Side-chain changes in a nanobody designed against a bacterial transposase

The target, an IS200/IS605 family transposase from Spirochaetales, had the sequence: MASEKNLNRYSAAHAVYNLHYHIVFCPKYRRPVLETLESELRELFEQKAKELNVKIEAMEIMPDHVHLVVLASPAITPQLIVNQMKGYTSHVLRERHDWLRSRLPTLWTRSYYIGSAGVVSQETIMKYIENQKNV

The starting binder, a nanobody of 121 residues, had the sequence: QVQLQESGGGLEQPGGSLRLSCATSGVDFKNSYTGWYRQAPGKQRELVATFTPDGSKYYADFVEGRFTISRDNAKNTVYLQMNGLRPEDTAVYYCHARVRVEGSPFYPRYWGQGTQVTVSS

A model of the two together, with the target as the first chain:
């Protein structure tokens, strides 16, 4: 009896896919400025994810970097996802917070890290985040 | 298990000094963010100073060069030297750590119990 692996599979008009991206990017100069922006950043990333039709499966906002795990169809490139996430949050937060404009020439660096996330790693990440709510 | 225990708070006059200590266990400084937050009555908790894992230091703007964060790896202790104290520095000061879980890119938060710093004129 062969068991089918429970790989989360998704579909679009022309594809069946299971694409989970592990995305990391940093504020300009890796300045640890994100701590006070965390709740706003979470909202803005979720808003943009909905607009792009991607799902954020996990989100960790550290003082000096953002760590997203996203599910996306092959119809949208990781480059576009990252550019949209960075551009939107930089625009909105710099408009809301004068100190961001005065301290930094832009919110984020140009670069980002991207890699695939394994199924076990994703479950561990999501479970771990869930467990932190009650700590 | 991560544990953080602060000490060194107290009453001081404006212009005075205090040194806060945070004894840590379960924290590998090279893989963790460690530092200090404060919370004044009726205000939100705010970052004072932190180490990043690579040993870089960050200070909130209100510190204005008056406080120095340091650590002693052999004693597993993080310090905050507070000089030039002002009445507005009155708050509960919390040791804080974000400690990476092995095999995971995430850093759960840990807090100490807090130590009161009072600066009265």

The site centered on a target strand bearing A58, E60 and M62 and the loop that followed it through P63 and D64. Nearby lay the target's R30 and P32 and the helical glutamates E35 and E38. The binder approached with all three complementarity-determining loops (CDRs) and part of its framework. Residues are numbered sequentially along each chain, without an antibody numbering scheme.

Every structure and every gain, loss or tie described here was computed, not measured. Each mutant was compared with its parent, the best design up to that point, beginning with the starting binder.

The first mutant carried Y107R in CDR3, and in simulations of the complex it was predicted to bind about as favorably as the parent. The tyrosine had packed on target M62 while its backbone hydrogen-bonded to E60. Arginine kept both interactions, plausibly because its long stem can also lie against methionine, but it formed no salt bridge with E60. The parent was retained.

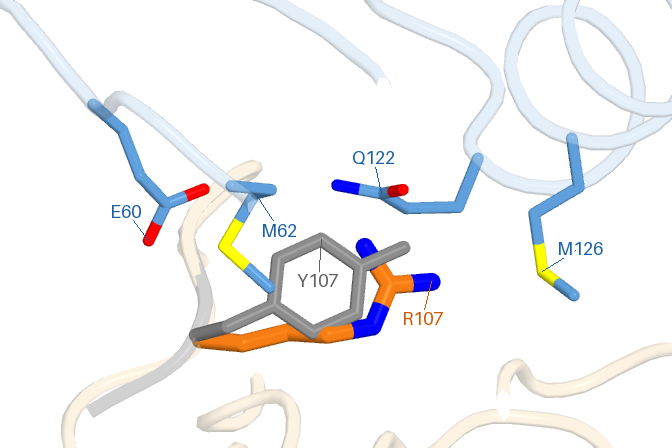
Y107R near target E60, M62, Q122 and M126, with the old side chain gray, the new one orange and target residues blue. Only one of the repeated predictions is pictured each time, with dashes for its possible hydrogen bonds; a bond that most other predictions lack is treated as absent in the text.

With P108F, also in CDR3, the binder was expected to bind about as tightly. The proline had only grazed target E60, and phenylalanine found no lasting contact. Binder F106 and Y107 gained packing on H67 and E60, respectively, while R98 lost its salt bridge to E60 and R109 its bridge to E35. These shifts may have offset one another, and the change was not kept.

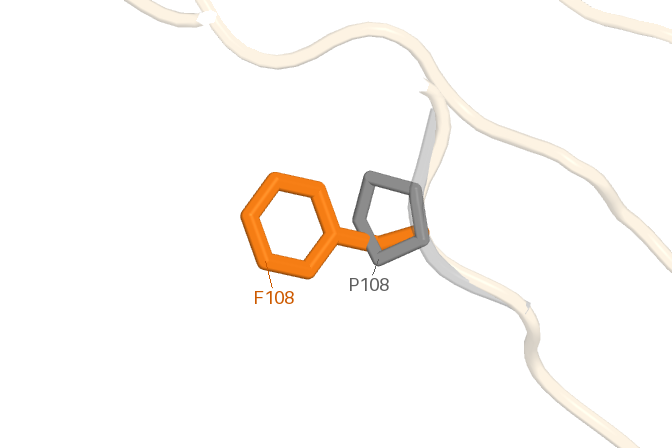
P108F, with the old binder laid onto the new pose and no target residue close enough to draw.

Introducing Y33E into CDR1 greatly decreased the predicted affinity. Y33 had rested on target M62, P63 and D64 and hydrogen-bonded to D64 and H65. The mutant could not be placed reliably on the target, so its contacts were unknown. Glutamate probably suffered both from lacking a broad ring and from bringing negative charge toward D64.

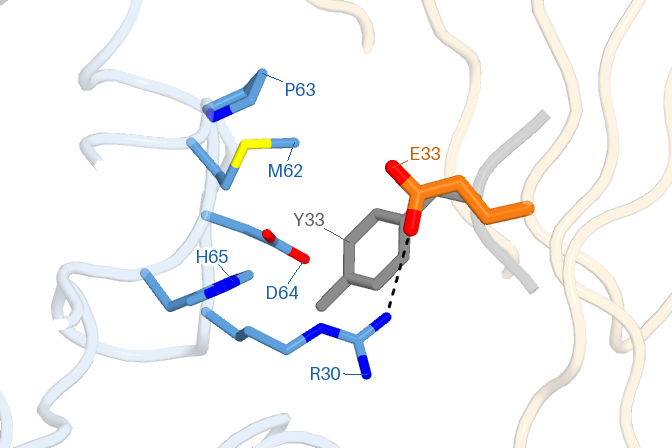
Y33E beside target R30, M62, P63, D64 and H65.

Carrying Y58R in CDR2 and R98P in CDR3, the binder was predicted to bind far worse than the parent. Y58 had packed on target P32, while R98 had formed a salt bridge with E60 and leaned on M62. No dependable complex emerged. Proline cannot pair with a carboxylate and restricts the backbone, but the loss could not be assigned to either change alone.

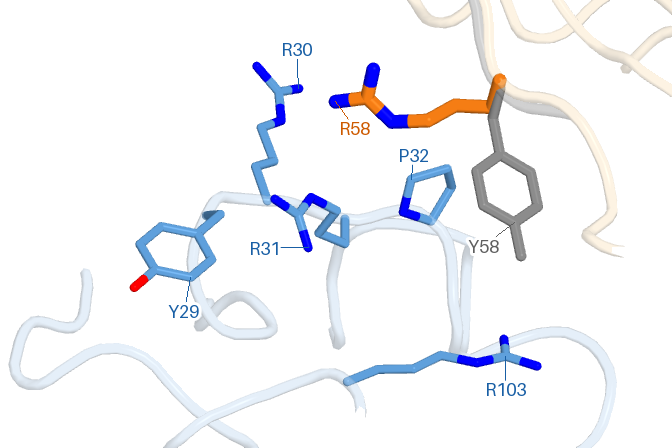
Y58R laid onto the parent's pose, near target R30, R31 and P32.

When S104A was made in CDR3, modelled binding became much worse. The serine had no persistent contact with the target, yet the mutant had no well-defined binding position. The contacts did not explain this result, although the hydroxyl may have helped to shape the loop.

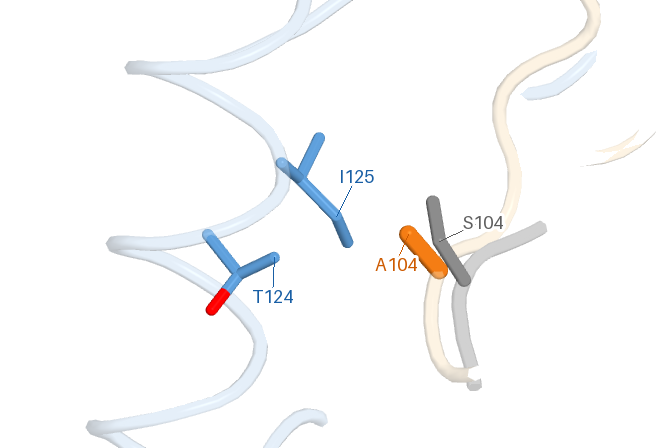
S104A laid onto the parent's pose, near target T124 and I125.

In simulations, the Y33L mutant was predicted to bind less favorably than the parent, and its placement was uncertain. Leucine is hydrophobic and uncharged, but it offers neither tyrosine's flat face for the target's M62 to D64 stretch nor its hydrogen bonds. Hydrophobicity alone appeared insufficient here.

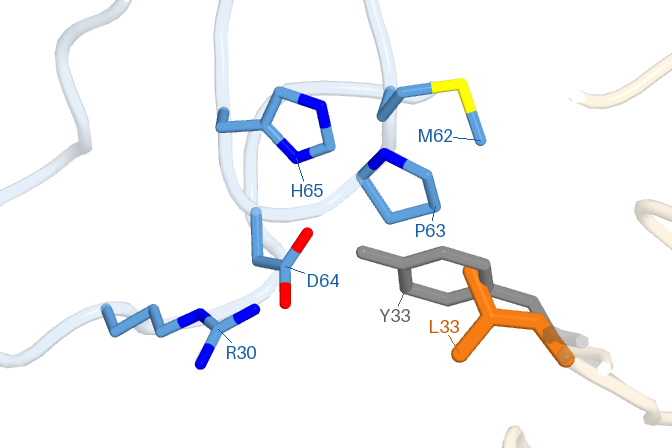
Y33L laid onto the parent's pose, beside target M62, P63, D64 and H65.

With Y33H and the CDR3 change R109E, the binder was expected to bind much less tightly, and no trustworthy pose was found. Histidine put a smaller, more polar ring at position 33. R109 had formed salt bridges with target E35 and E38, which would be expected to repel a glutamate. Either change, or both, could have been responsible.

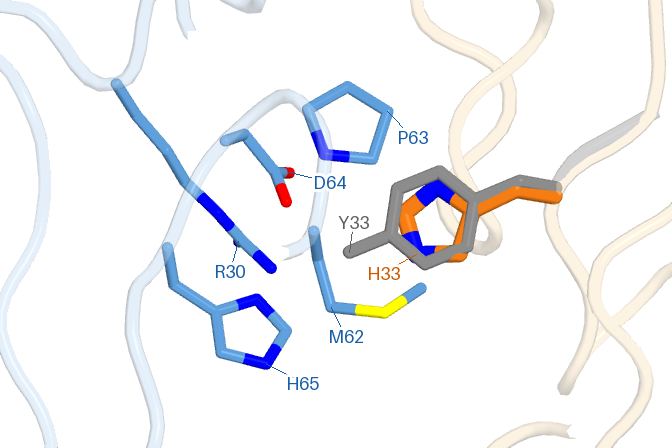
Y33H laid onto the parent's pose, beside target M62, P63, D64 and H65.

Introducing Y33E together with Y58I sharply lowered the computed affinity. The changes removed the rings that had lain on the target's P63 loop and on P32, and the complex was again poorly defined. Since Y33E alone had caused a large loss, little could be learned about isoleucine at 58.

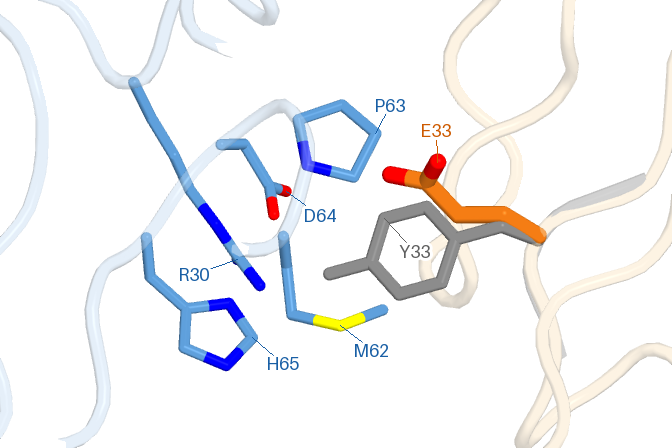
Y33E in the double mutant, laid onto the parent's pose near target M62, P63 and D64.

Carrying S104L and F106I in CDR3, the binder was predicted to bind far worse. F106 had covered target A58 and E60, a strand surface that branched isoleucine might fit less well. However, position 104 had already proved sensitive, and with no reliable structure the two effects could not be separated.

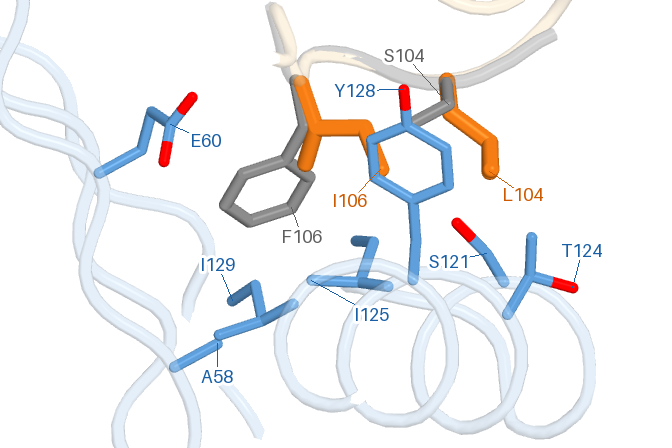
S104L and F106I laid onto the parent's pose, near target A58, E60, T124 and I125.

When Y58R was made by itself, predicted binding was worse, and the pose was unresolved. Aromatic rings pack well against proline, and arginine would give up that fit to target P32 while bringing positive charge near R30. The loss was smaller than with Y58R and R98P together, suggesting that R98P had done additional harm.

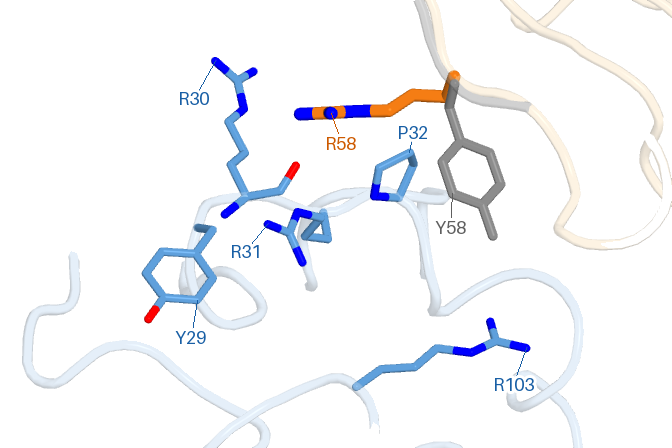
Y58R alone, laid onto the parent's pose near target R30, R31, P32 and R103.

In simulations, the Y107W mutant was predicted to bind more favorably than the parent. Tryptophan preserved the backbone hydrogen bond to target E60 and the packing on M62, and it also reached M126 in a neighboring helix. Methionine side chains settle readily against aromatic faces, so the larger ring probably helped by spanning both, which neither tyrosine nor arginine had done. This mutant became the parent.

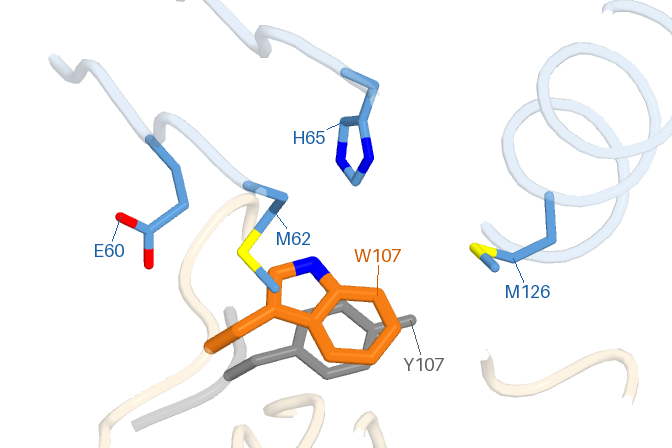
Y107W among target E60, M62, H65 and M126, with the old binder laid onto the new pose.

With Y33L and the CDR2 change D54Y, the binder was expected to bind much less tightly than its new parent. D54 had formed a salt bridge with target R30, despite lying close to the like-charged E130. No convincing complex was obtained. Y33L had been unfavorable before, and removing the charge pair may have deepened the loss.

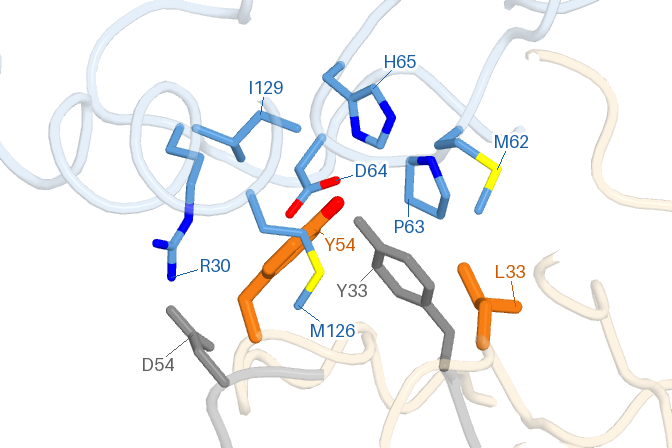
Y33L and D54Y near target R30, M62, P63, D64 and M126.

Introducing Y58F and R98L greatly reduced the predicted affinity and left the pose uncertain. In this parent, Y58 hydrogen-bonded to target R30 and D64 besides packing on P32 and D64. R98 paired with E60 and hydrogen-bonded to the backbone of I61. Both replacements kept nonpolar bulk but removed the polar groups, suggesting that at least one of those groups mattered.

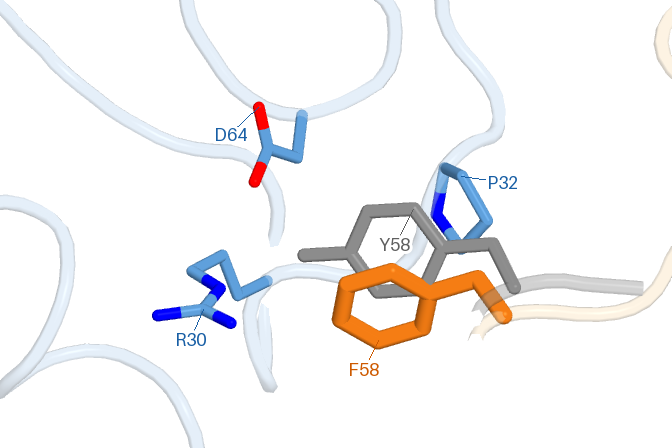
Y58F beside target R30, P32 and D64.

Carrying Y33Q, the binder was predicted to bind worse than the parent. Of tyrosine's contacts, glutamine kept only the packing on target P63. The binder shifted, gaining contacts with target P32, V33 and T36 but losing the D54 salt bridge to R30 and the packing of P53 on M126. The ring at 33 therefore seemed to help position the neighboring CDR2 as well.

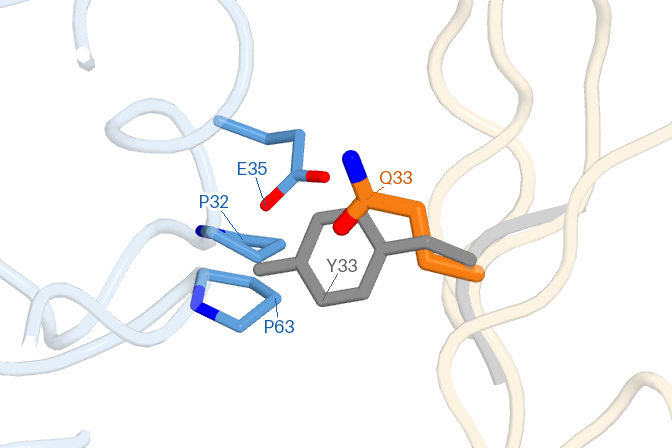
Y33Q near target P32, E35 and P63, with the old binder laid onto the new pose.

When P53A and S56D were made in CDR2, modelled binding improved. S56 had hydrogen-bonded to target R30 and K133, and aspartate formed salt bridges with both. Alanine at 53 kept only a trace of proline's contact with M126. Elsewhere, binder P105 gained packing on V69, and Y33 lost its hydrogen bond to H65. Charge complementarity was the likeliest explanation, although neither change was tested alone. Both joined Y107W in the new parent.

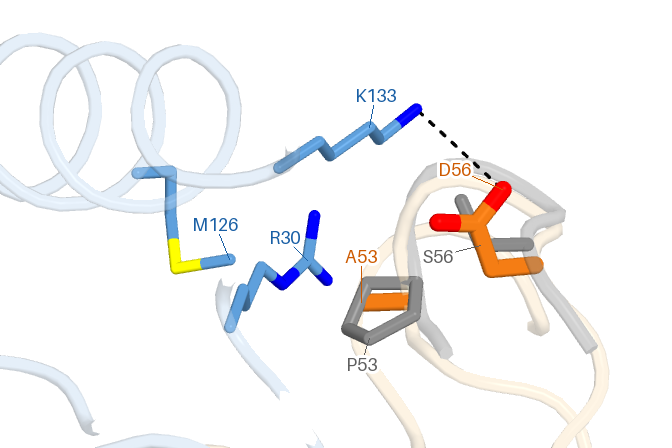
P53A and S56D near target R30, M126 and K133.

In simulations, the mutant with D56R and R98K was predicted to bind less favorably than this parent. Arginine at 56 still packed against target R30 and K133, but like charges now replaced the salt bridges, and binder Y58 lost its hydrogen bonds to R30 and D64. Lysine at 98 stayed on M62 but paired with E35, leaving E60 and the I61 backbone to binder R109. Repulsion at 56 was a plausible cause, though the rearrangement around 98 may have contributed.

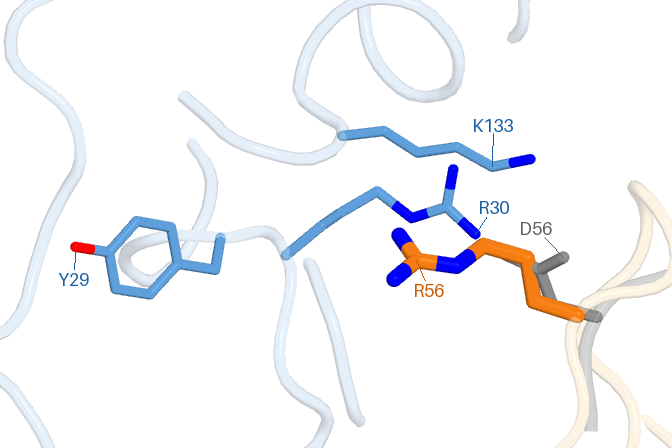
D56R beside target Y29, R30 and K133.

With Y58M and S104A, the binder was expected to bind much less tightly. Methionine packed on target R30, P32 and D64 but lacked tyrosine's hydrogen bonds, and position 104 still made no lasting contact. Binder L47 also lost its packing on E35, and W107 its packing on H65. Because S104A alone had been very damaging in the starting binder, methionine could not simply be blamed.

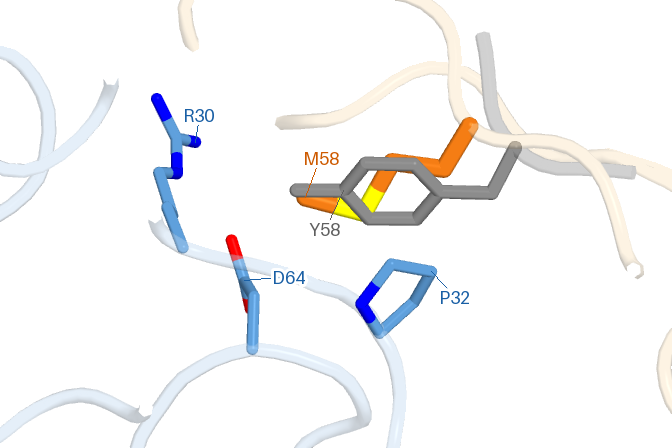
Y58M beside target R30, P32 and D64.

Introducing N31D and Y33F into CDR1 left the predicted affinity about unchanged. Neither residue at 31 held onto the target. Phenylalanine kept the packing on target M62, P63 and D64 without the hydrogen bond to D64. The pose shifted, with binder Y37 trading its hydrogen bond to E35 for packing on T36. Alongside the earlier substitutions at 33, this suggested that the ring mattered more than the hydroxyl. The parent was retained.

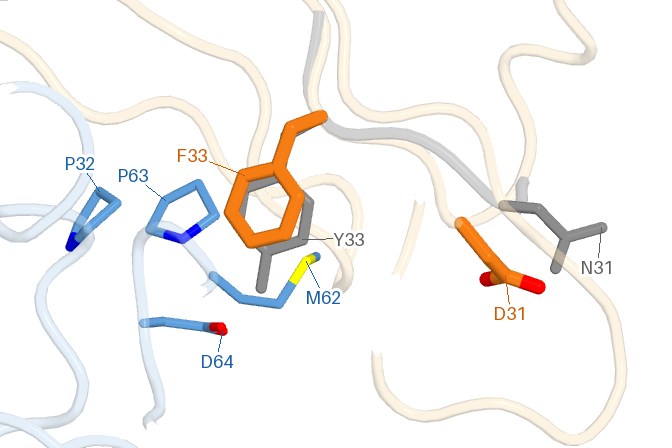
N31D and Y33F near target P32, M62, P63 and D64, with the old binder laid onto the new pose.

The best design overall carried P53A, S56D and Y107W. It was predicted to bind far better than the starting binder, with moderate confidence in the modelled interface.

Its sequence was: QVQLQESGGGLEQPGGSLRLSCATSGVDFKNSYTGWYRQAPGKQRELVATFTADGDKYYADFVEGRFTISRDNAKNTVYLQMNGLRPEDTAVYYCHARVRVEGSPFWPRYWGQGTQVTVSS

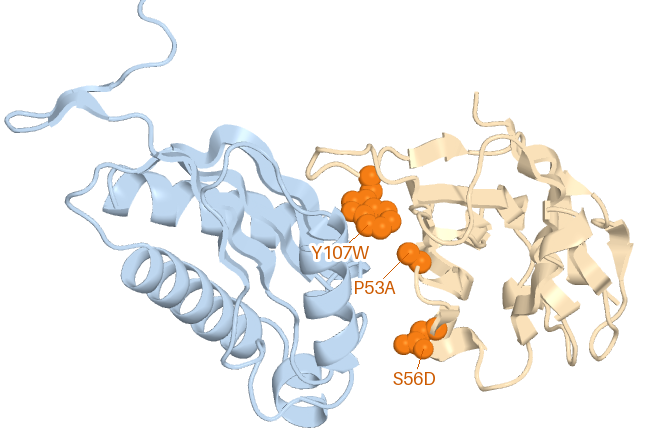
The final complex, with the target pale blue, the binder pale orange and the side chains changed from the start as orange spheres.

For this target, the predictions favored aromatic packing bordered by matched charges. Binder position 33 suited tyrosine, or apparently phenylalanine, over target M62, P63 and D64. Position 107 did best with tryptophan bridging M62 and M126, and position 58 with tyrosine on P32, its hydroxyl reaching R30 and D64. F106 covered A58 and E60, while framework Y37 and L47 met E35. Aspartates at 54 and 56 complemented the target's R30 and K133, and arginines at 98 and 109 complemented E60 and the E35 and E38 pair, although the evidence for these charges came from combined changes.

The predictions argued against glutamate, leucine or glutamine at 33 and arginine at 58, and less directly against reversing the charge at 56 or 109 or removing it at 54 or 98. They also favored keeping S104, whose replacement was costly even though it made no lasting contact with the target.